# Substitutions in a minibinder against a PaaI family thioesterase

The target was a PaaI family thioesterase from Actinomycetes.

Target sequence: MARLEVAGLVMEVPDGQLPDKLGIEITDGNPDRLVATMPVAGNLQPYGLLHGGATCALAETLGSVAAAMHAGRERVAVGLDLHATHHRAARFGTVTAVCTPLHRGGTVATFEIVVTDDADERICTVRLTCLIRSTPPAQPGDPGAELPAGGVRGAEPS

Starting binder sequence: SEEEEEREEMMRLLDAFSRELRELKREAREQGNEEAVKEITSIFRELKRLAGKLGSGNPKEIAKQIMRVLERAKRLVRQ

Predicted complex (target, then binder):
Amino acid sequence: MARLEVAGLVMEVPDGQLPDKLGIEITDGNPDRLVATMPVAGNLQPYGLLHGGATCALAETLGSVAAAMHAGRERVAVGLDLHATHHRAARFGTVTAVCTPLHRGGTVATFEIVVTDDADERICTVRLTCLIRSTPPAQPGDPGAELPAGGVRGAEPS
Amino acid sequence: SEEEEEREEMMRLLDAFSRELRELKREAREQGNEEAVKEITSIFRELKRLAGKLGSGNPKEIAKQIMRVLERAKRLVRQ
Repeated sequence: MARLEVAGLVMEVPDGQLPDKLGIEITDGNPDRLVATMPVAGNLQPYGLLHGGATCALAETLGSVAAAMHAGRERVAVGLDLHATHHRAARFGTVTAVCTPLHRGGTVATFEIVVTDDADERICTVRLTCLIRSTPPAQPGDPGAELPAGGVRGAEPS
Repeated sequence: SEEEEEREEMMRLLDAFSRELRELKREAREQGNEEAVKEITSIFRELKRLAGKLGSGNPKEIAKQIMRVLERAKRLVRQ
């Protein structure tokens, strides 16, 4: 497990999973605006364009971090749906995702993720909707609470 | 084929220079150097347009244009 620290919040994330495999890096941000990057190389569909699924994975990764920041340590964020519209192709270089909140409610949080290329042109627009659920408090001797399918632990203050 | 190998080499060069240009753009933004940001962004737009033509135009002519832009970008990176 690795620790991700953004804007003074800390969360545990596993190493060597999908975001690492795609080269996704969260590079800057705060709860109101998070930024991540992903290389185009290594993430191509068969005709040499950035795979739309990789772009969706980038957006979901970043939006899930935003949702975890909103959820806090006593709750979890669970992905509900992701809606993506792919506007332009990318052939080389790096794409940048910027996540901003649309709504941060007690039960539902919704984020917009806009992905641009190195020329600052929009290549994809994503909306991610998450459910916010409570978890039982950890008890002494309990190695950890189970997460629901698709859940992400909320972020803790550092 | 020789043409496929040349295209792959061109894409590798584009990726390598893109990483360097991206770092320069980030640094220029941090310094508030908006003119450098615009110049680097313009170079990315030109490279993107030319790369999009590699599969459908005259490949040798397109590759020459890409190389001219990369040499201009290379001077910017080395400064």

All structures and binding changes reported here were computed, and none was measured.

## Mutant 1

What F44→L/R45→F/L47→I did to predicted binding was weaken it greatly. On the binder's second helix, F44 had rested against target D118 and A119, R45 had touched A119 and formed a salt bridge with target E121, and L47 had grazed target F92. The mutant could not be placed reliably on the target. Removing both the ring at 44 and the charge at 45 may have loosened the hold on an acidic loop.

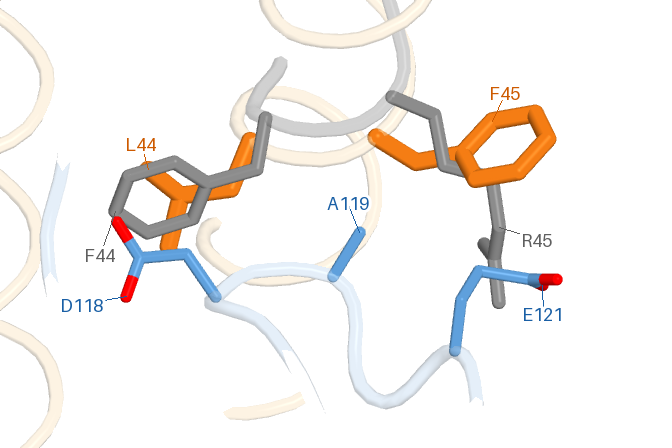
R45→F and F44→L near target D118, A119 and E121, with old side chains gray, new ones orange and target residues blue. These views use one predicted model apiece and draw its polar contacts as dashes; the discussion ignores those that don't recur across predictions.

## Mutant 2

As a result of L14→Y/R22→M/K48→E, much of the predicted affinity was lost. In the parent sequence, L14 lay against target F92, R22 paired with target D118, and K48 paired with target D117 and E121. No dependable bound arrangement emerged. Repulsion was a plausible cause, since a glutamate at 48 would face the carboxylates that had attracted the lysine.

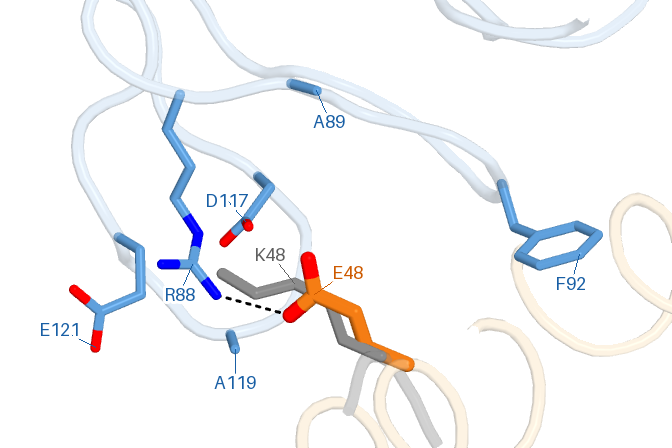
K48→E with target R88, F92, D117 and E121.

## Mutant 3

With S18→Y/R29→K/K48→E in place, the parent sequence remained by far the better predicted binder. Binder S18 had sat against target F92, and binder R29 had formed a salt bridge with target D120. The mutant's position was too uncertain to assign contacts. Charge reversal at 48 was again a suspect, although tyrosine might also have been too large for the space beside F92.

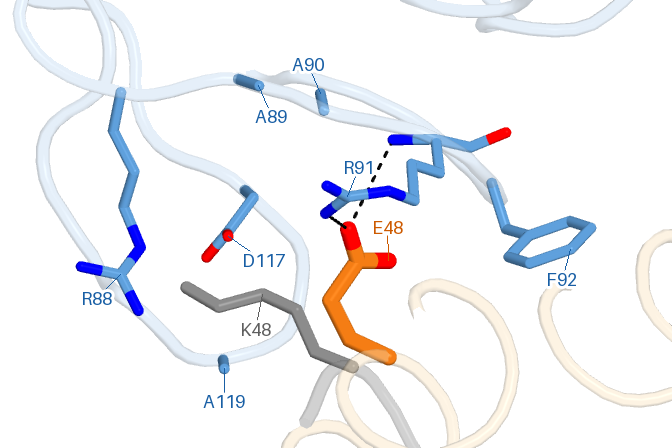
K48→E with target R88, F92, D117 and A119.

## Mutant 4

When R22→Q/K25→A/T41→I was introduced, modelled binding weakened sharply. Binder Q22 made hydrogen bonds to target T94 and D118, but the arginine's salt bridge was gone. Binder A25 lost the lysine's hydrogen bond to the D118 backbone and its salt bridge with target D120. Binder I41 kept target A119 and also reached D120, while binder S18 slipped off target F92. The new neutral contacts apparently could not replace the charged ones.

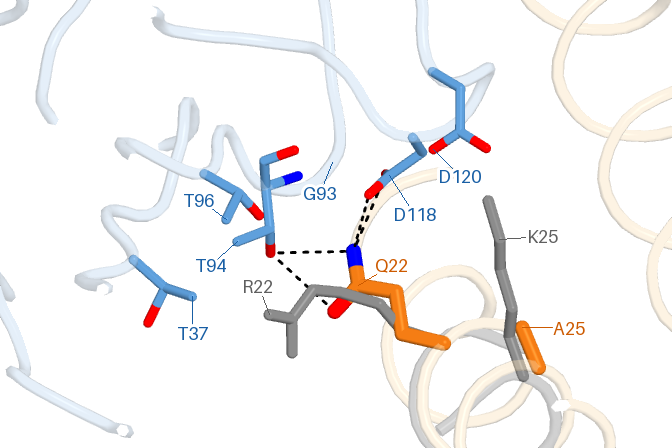
R22→Q and K25→A with target T94, D118 and D120.

## Mutant 5

The effect of R22→K/L47→Y/A51→P was a large drop in predicted binding. Binder K22 still touched target T94 but did not pair with D118. Binder Y47 only grazed target F92, as leucine had, and P51 met both target R91 and F92. On the binder's first helix, M11 and D15 lost their packing against F92. Proline lacks the backbone NH that a helix needs, so distortion may have compounded the missing salt bridge.

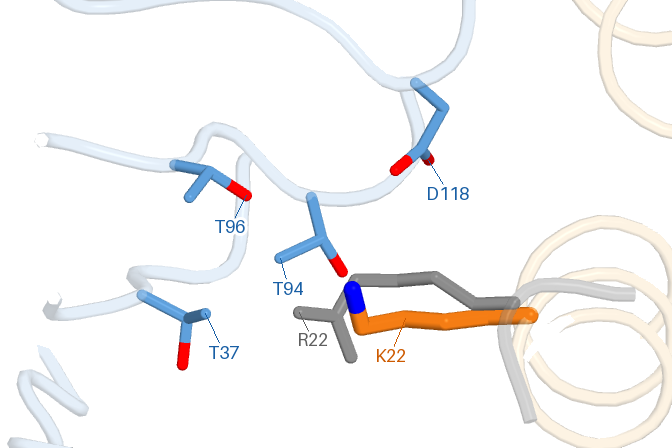
R22→K with target T37, T94, T96 and D118.

## Mutant 6

As a result of M10→L/L14→I/D15→N, predicted affinity was gained, and this mutant became the parent sequence. Binder position 10 made no lasting contact before or after. I14 and N15 stayed against target F92, and N15 preserved the hydrogen bond to the target G93 backbone. Elsewhere, binder K48 gained packing against target F92 and D117, while binder S18 lost its packing against F92. Removing a negative charge near an acidic surface may have helped, but the contacts did not single out any one substitution.

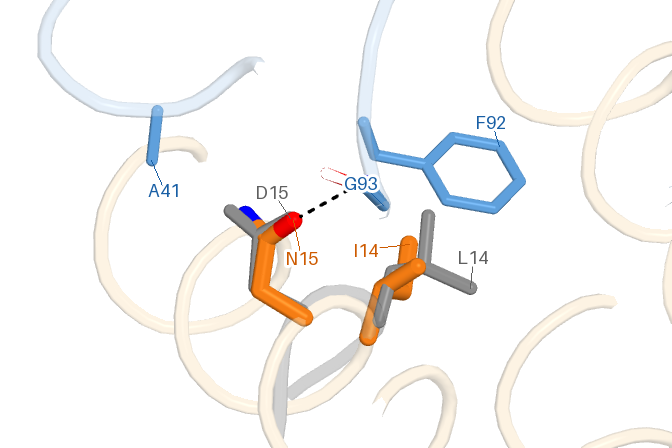
D15→N and L14→I with target A41, F92 and G93.

## Mutant 7

Once T41→A/F44→V/L47→F was made, the parent sequence was predicted to be much the stronger binder. Its T41 had touched target A119, F44 had covered target D118 and A119, and L47 had settled against target F92. No trustworthy complex was obtained for the mutant. Shortening both 41 and 44 probably left too little surface to support the target loop around A119.

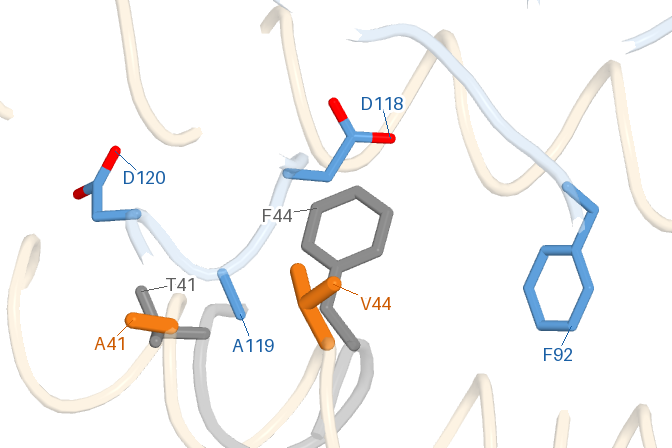
F44→V and T41→A with target F92, D118, A119 and D120.

## Mutant 8

When M11→Y/R29→N/K48→R was introduced, predicted binding weakened. Binder Y11 kept target F92 and added R91, but the short, neutral N29 gave up the salt bridge with target D120. Binder R48 still touched F92 and paired with target D117, yet it lost the pairing with E121 and came close to the positive target R88. Arginine thus preserved the charge at 48 but seemed to put it in a less favorable place.

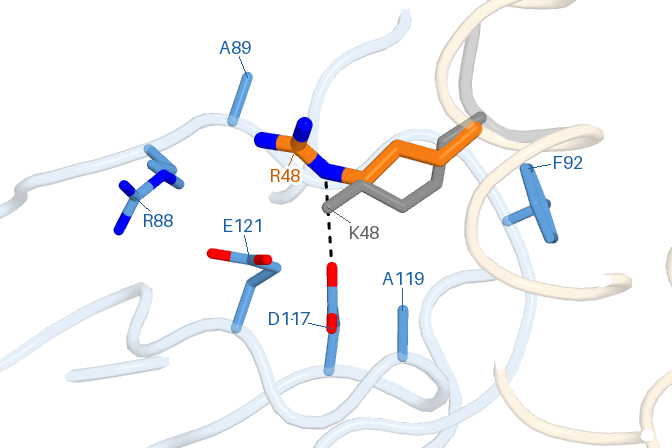
K48→R with target R88, F92, D117 and E121.

## Mutant 9

What R22→K/K48→R/G52→Y did to computed binding was weaken it. Binder K22 stayed on target T94 and added a hydrogen bond to T96 and a salt bridge with D118. Binder Y52 leaned against target R91, which glycine had scarcely reached. However, binder R48 again approached target R88 and touched E121 without a salt bridge. This recurrence suggested that lysine fitted better at 48, though arginine was never tested alone.

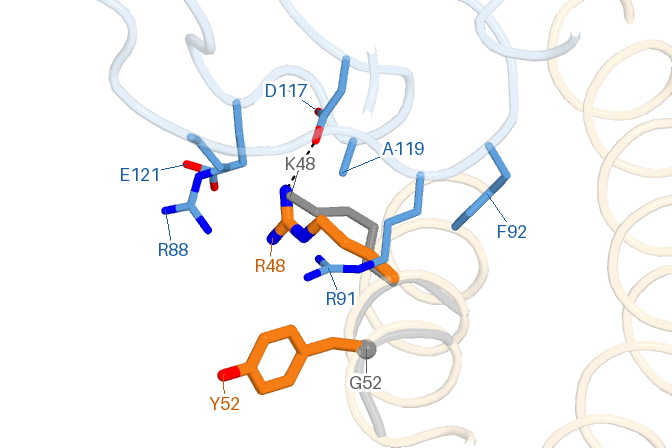
K48→R and G52→Y with target R88, R91, D117 and E121.

## Mutant 10

As a result of S18→A/R45→K/G52→A, predicted affinity rose, and all three substitutions were carried into the parent sequence. Binder A18 packed against target F92, which serine had only brushed. Binder K45 lay against target A119 in place of the arginine's salt bridge with E121, and A52 remained at the fringe of target R91. Alanine favors helices more than serine or glycine does, so steadier helices and a small nonpolar contact with F92 could both have contributed.

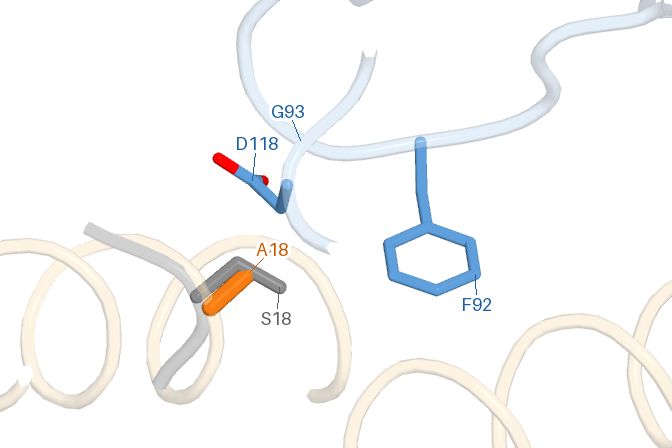
S18→A with target F92, G93 and D118.

## Mutant 11

With F44→W/L47→M/A51→G in place, the parent sequence was expected to bind far better than the mutant. Binder W44 retained target D118 and A119 and extended to F92, which M47 also touched. Binder G51, however, lost the alanine's contact with F92, and binder A18 and K48 came off that ring too. The larger indole, the missing methyl group, or both may have disturbed the close fit around F92.

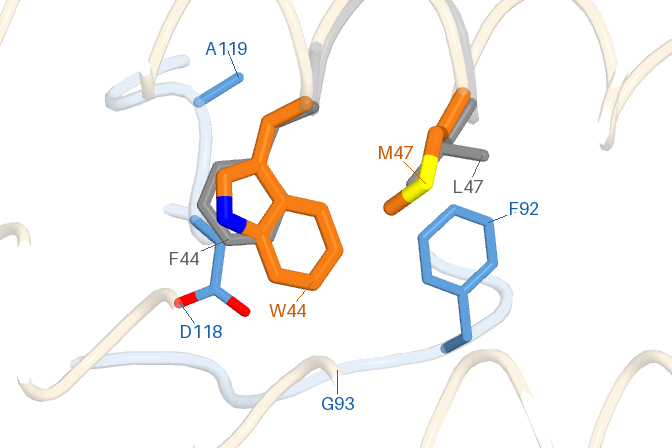
F44→W and L47→M with target F92, D118 and A119.

## Mutant 12

When N15→H/A18→G/L47→F was introduced, predicted binding fell steeply. Binder H15 stayed against target F92 but lacked the hydrogen bond to the G93 backbone, and neither G18 nor F47 held a stable contact. Farther along the interface, binder T41 gained contact with target D120 while binder R29 lost its salt bridge there. Weaker enclosure of F92, together with the lost polar contacts, offered a reasonable explanation.

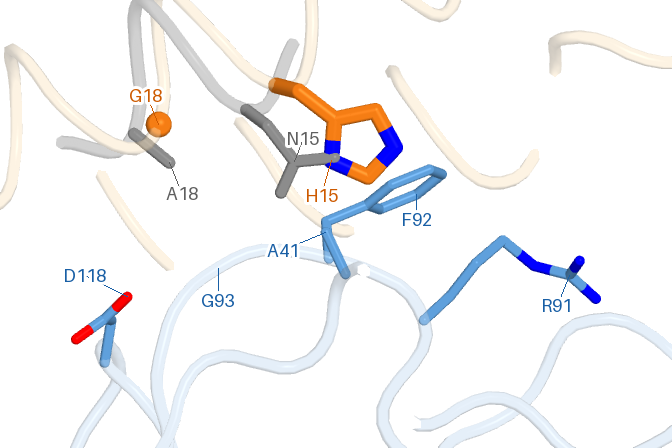
N15→H and A18→G with target R91, F92 and G93.

## Mutant 13

What M11→E/F44→W/A51→I did to modelled binding was reduce it severely. Binder M11 had covered target F92, whereas E11 only skimmed target R91, and binder R7 now lay near that same positive residue. W44 and I51 both touched F92, but binder N15 and A18 no longer packed there. As in mutant 11, tryptophan at 44 coincided with loss of the A18 contact, hinting that extra bulk pushed the first helix away.

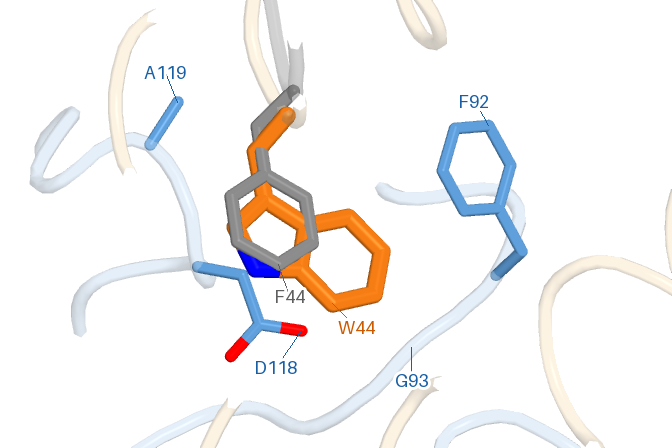
F44→W with target F92, G93, D118 and A119.

## Mutant 14

As a result of K25→A/F44→Y/L47→M, a large share of predicted affinity was lost, and no convincing binding position remained. Alanine could not reproduce the bonds from binder K25 to the target D118 backbone and D120 side chain. Tyrosine also added a hydroxyl where binder F44 had fitted against target D118 and A119. Either might have mattered, while the part played by binder M47 near target F92 was unclear.

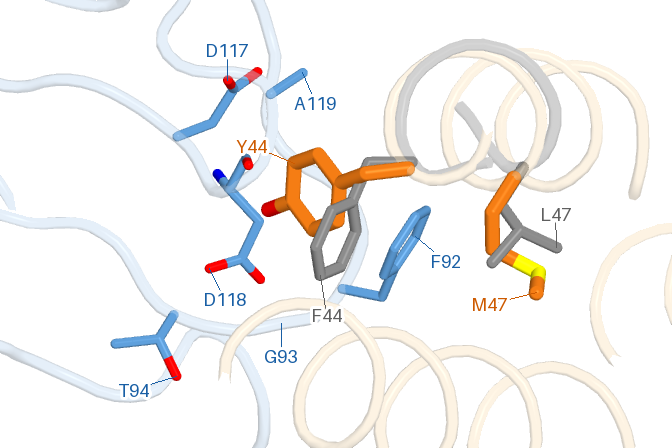
F44→Y and L47→M laid onto the parent's pose, with target F92, D118 and A119.

## Mutant 15

After K25→Y/F44→H/A52→E, the parent sequence stayed far ahead in predicted binding. The mutant had no well-defined position on the target. It lacked the positive charge that binder K25 had offered target D120, and it presented a smaller, more polar ring where F44 had met target D118 and A119. These seemed likelier causes than the change at binder 52, which had hardly reached target R91.

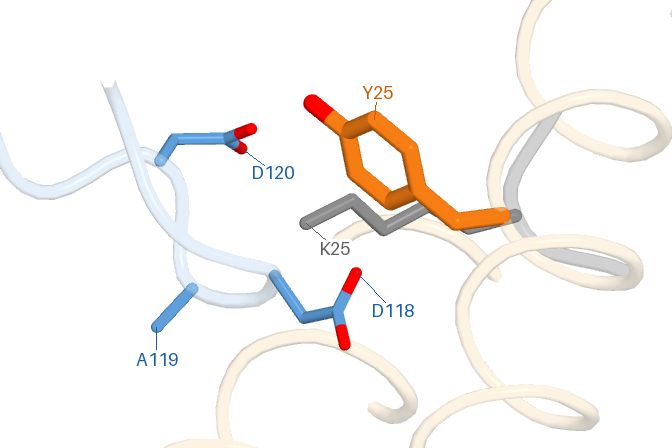
K25→Y laid onto the parent's pose, with target D118, A119 and D120.

## Mutant 16

When R22→Q/T41→S/F44→V was introduced, computed binding became much weaker. Binder R22 had lain along target T94, while T41 and F44 had shared target A119. The new contacts could not be established with confidence. As in mutant 7, smaller side chains at 41 and 44 probably thinned the packing against the loop, and here a positive charge was removed as well.

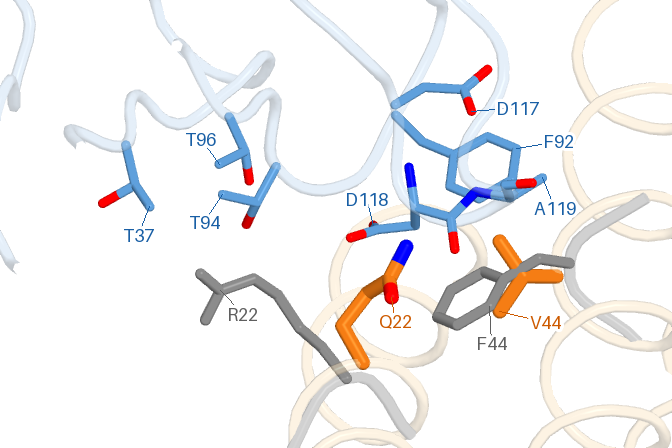
R22→Q and F44→V laid onto the parent's pose, with target T94, D118 and A119.

## Mutant 17

The effect of I14→W/T41→E/K48→F was to weaken predicted binding greatly, leaving no reliable complex. Phenylalanine could not form the salt bridges that binder K48 had made with target D117 and E121. Binder E41 brought a negative charge to a position facing target A119 in the acidic loop, and W14 was much bulkier than the isoleucine beside target F92. Any of the three could have been responsible.

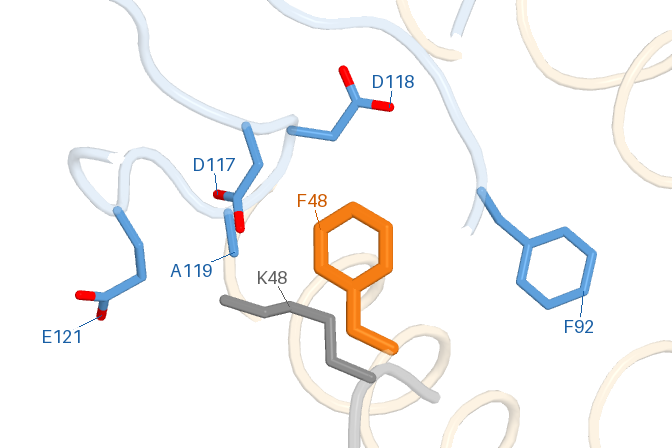
K48→F with target F92, D117 and E121.

## Mutant 18

As a result of I14→M/R22→A/R29→H, predicted affinity declined, and the parent sequence was kept. Binder M14 maintained the contact with target F92. Binder A22 lost target T94 and only grazed D118, while H29 did not sustain the salt bridge with target D120. Removing two long, positive side chains from beside the acidic loop was the most likely cost.

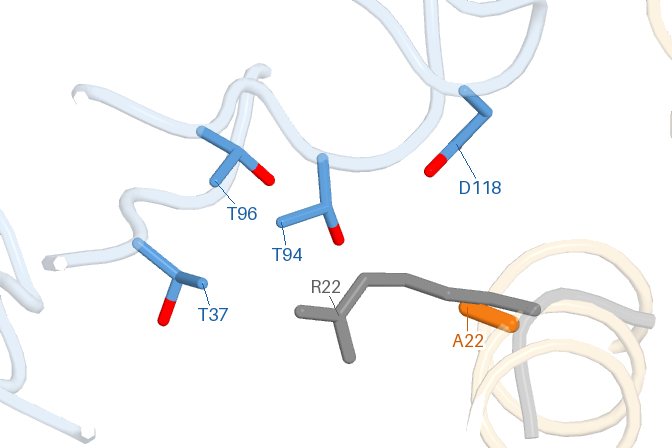
R22→A with target T37, T94, T96 and D118.

## The final design and what the target favors

The best predicted binder was mutant 10, which carried M10→L/L14→I/D15→N/S18→A/R45→K/G52→A relative to the start and had a confidently modelled interface.

Final binder sequence: SEEEEEREELMRLINAFARELRELKREAREQGNEEAVKEITSIFKELKRLAAKLGSGNPKEIAKQIMRVLERAKRLVRQ

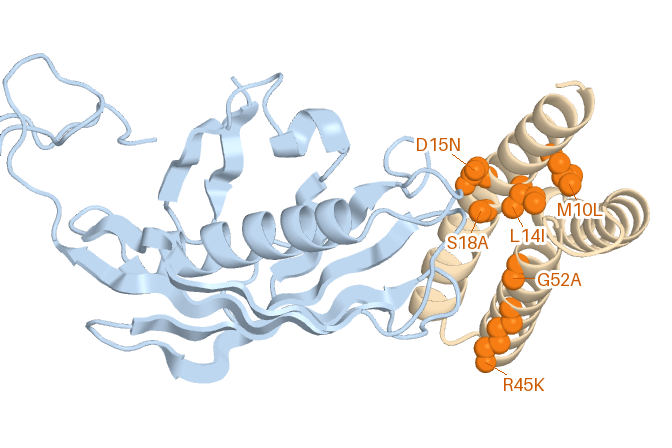
The whole final complex, with the target pale blue, the binder pale orange and side chains that differ from the start as orange spheres.

Because substitutions were always made together, preferences at single positions remain inferences. The predictions favored a close, mostly nonpolar enclosure of target F92, built from binder M11, I14, N15, A18, L47, K48 and A51. Within it, alanine suited 18 and 51, medium aliphatic side chains suited 14 and 47, and asparagine at 15 supplied a neutral hydrogen bond to the target G93 backbone. Mutants with aromatic residues at 14, 18 or 47, glycine at 18 or 51, or proline or isoleucine at 51 all fared much worse.

For the target's acidic stretch from D117 to E121, the predictions favored long, positive binder side chains: K25 for the D118 backbone and D120, R29 for D120, K48 for D117 and E121, and R22 nearby on target T94. Lysine appeared preferable at 48, where arginine approached target R88, whereas a salt bridge from binder 45 was dispensable. Binder T41, F44 and K45 supported target A119, and every mutant that replaced F44, whether with a smaller, larger or more polar residue, was predicted to bind far more weakly. The predictions therefore favored keeping that phenylalanine, avoiding acidic residues opposite the acidic loop, and making only modest changes of shape around target F92.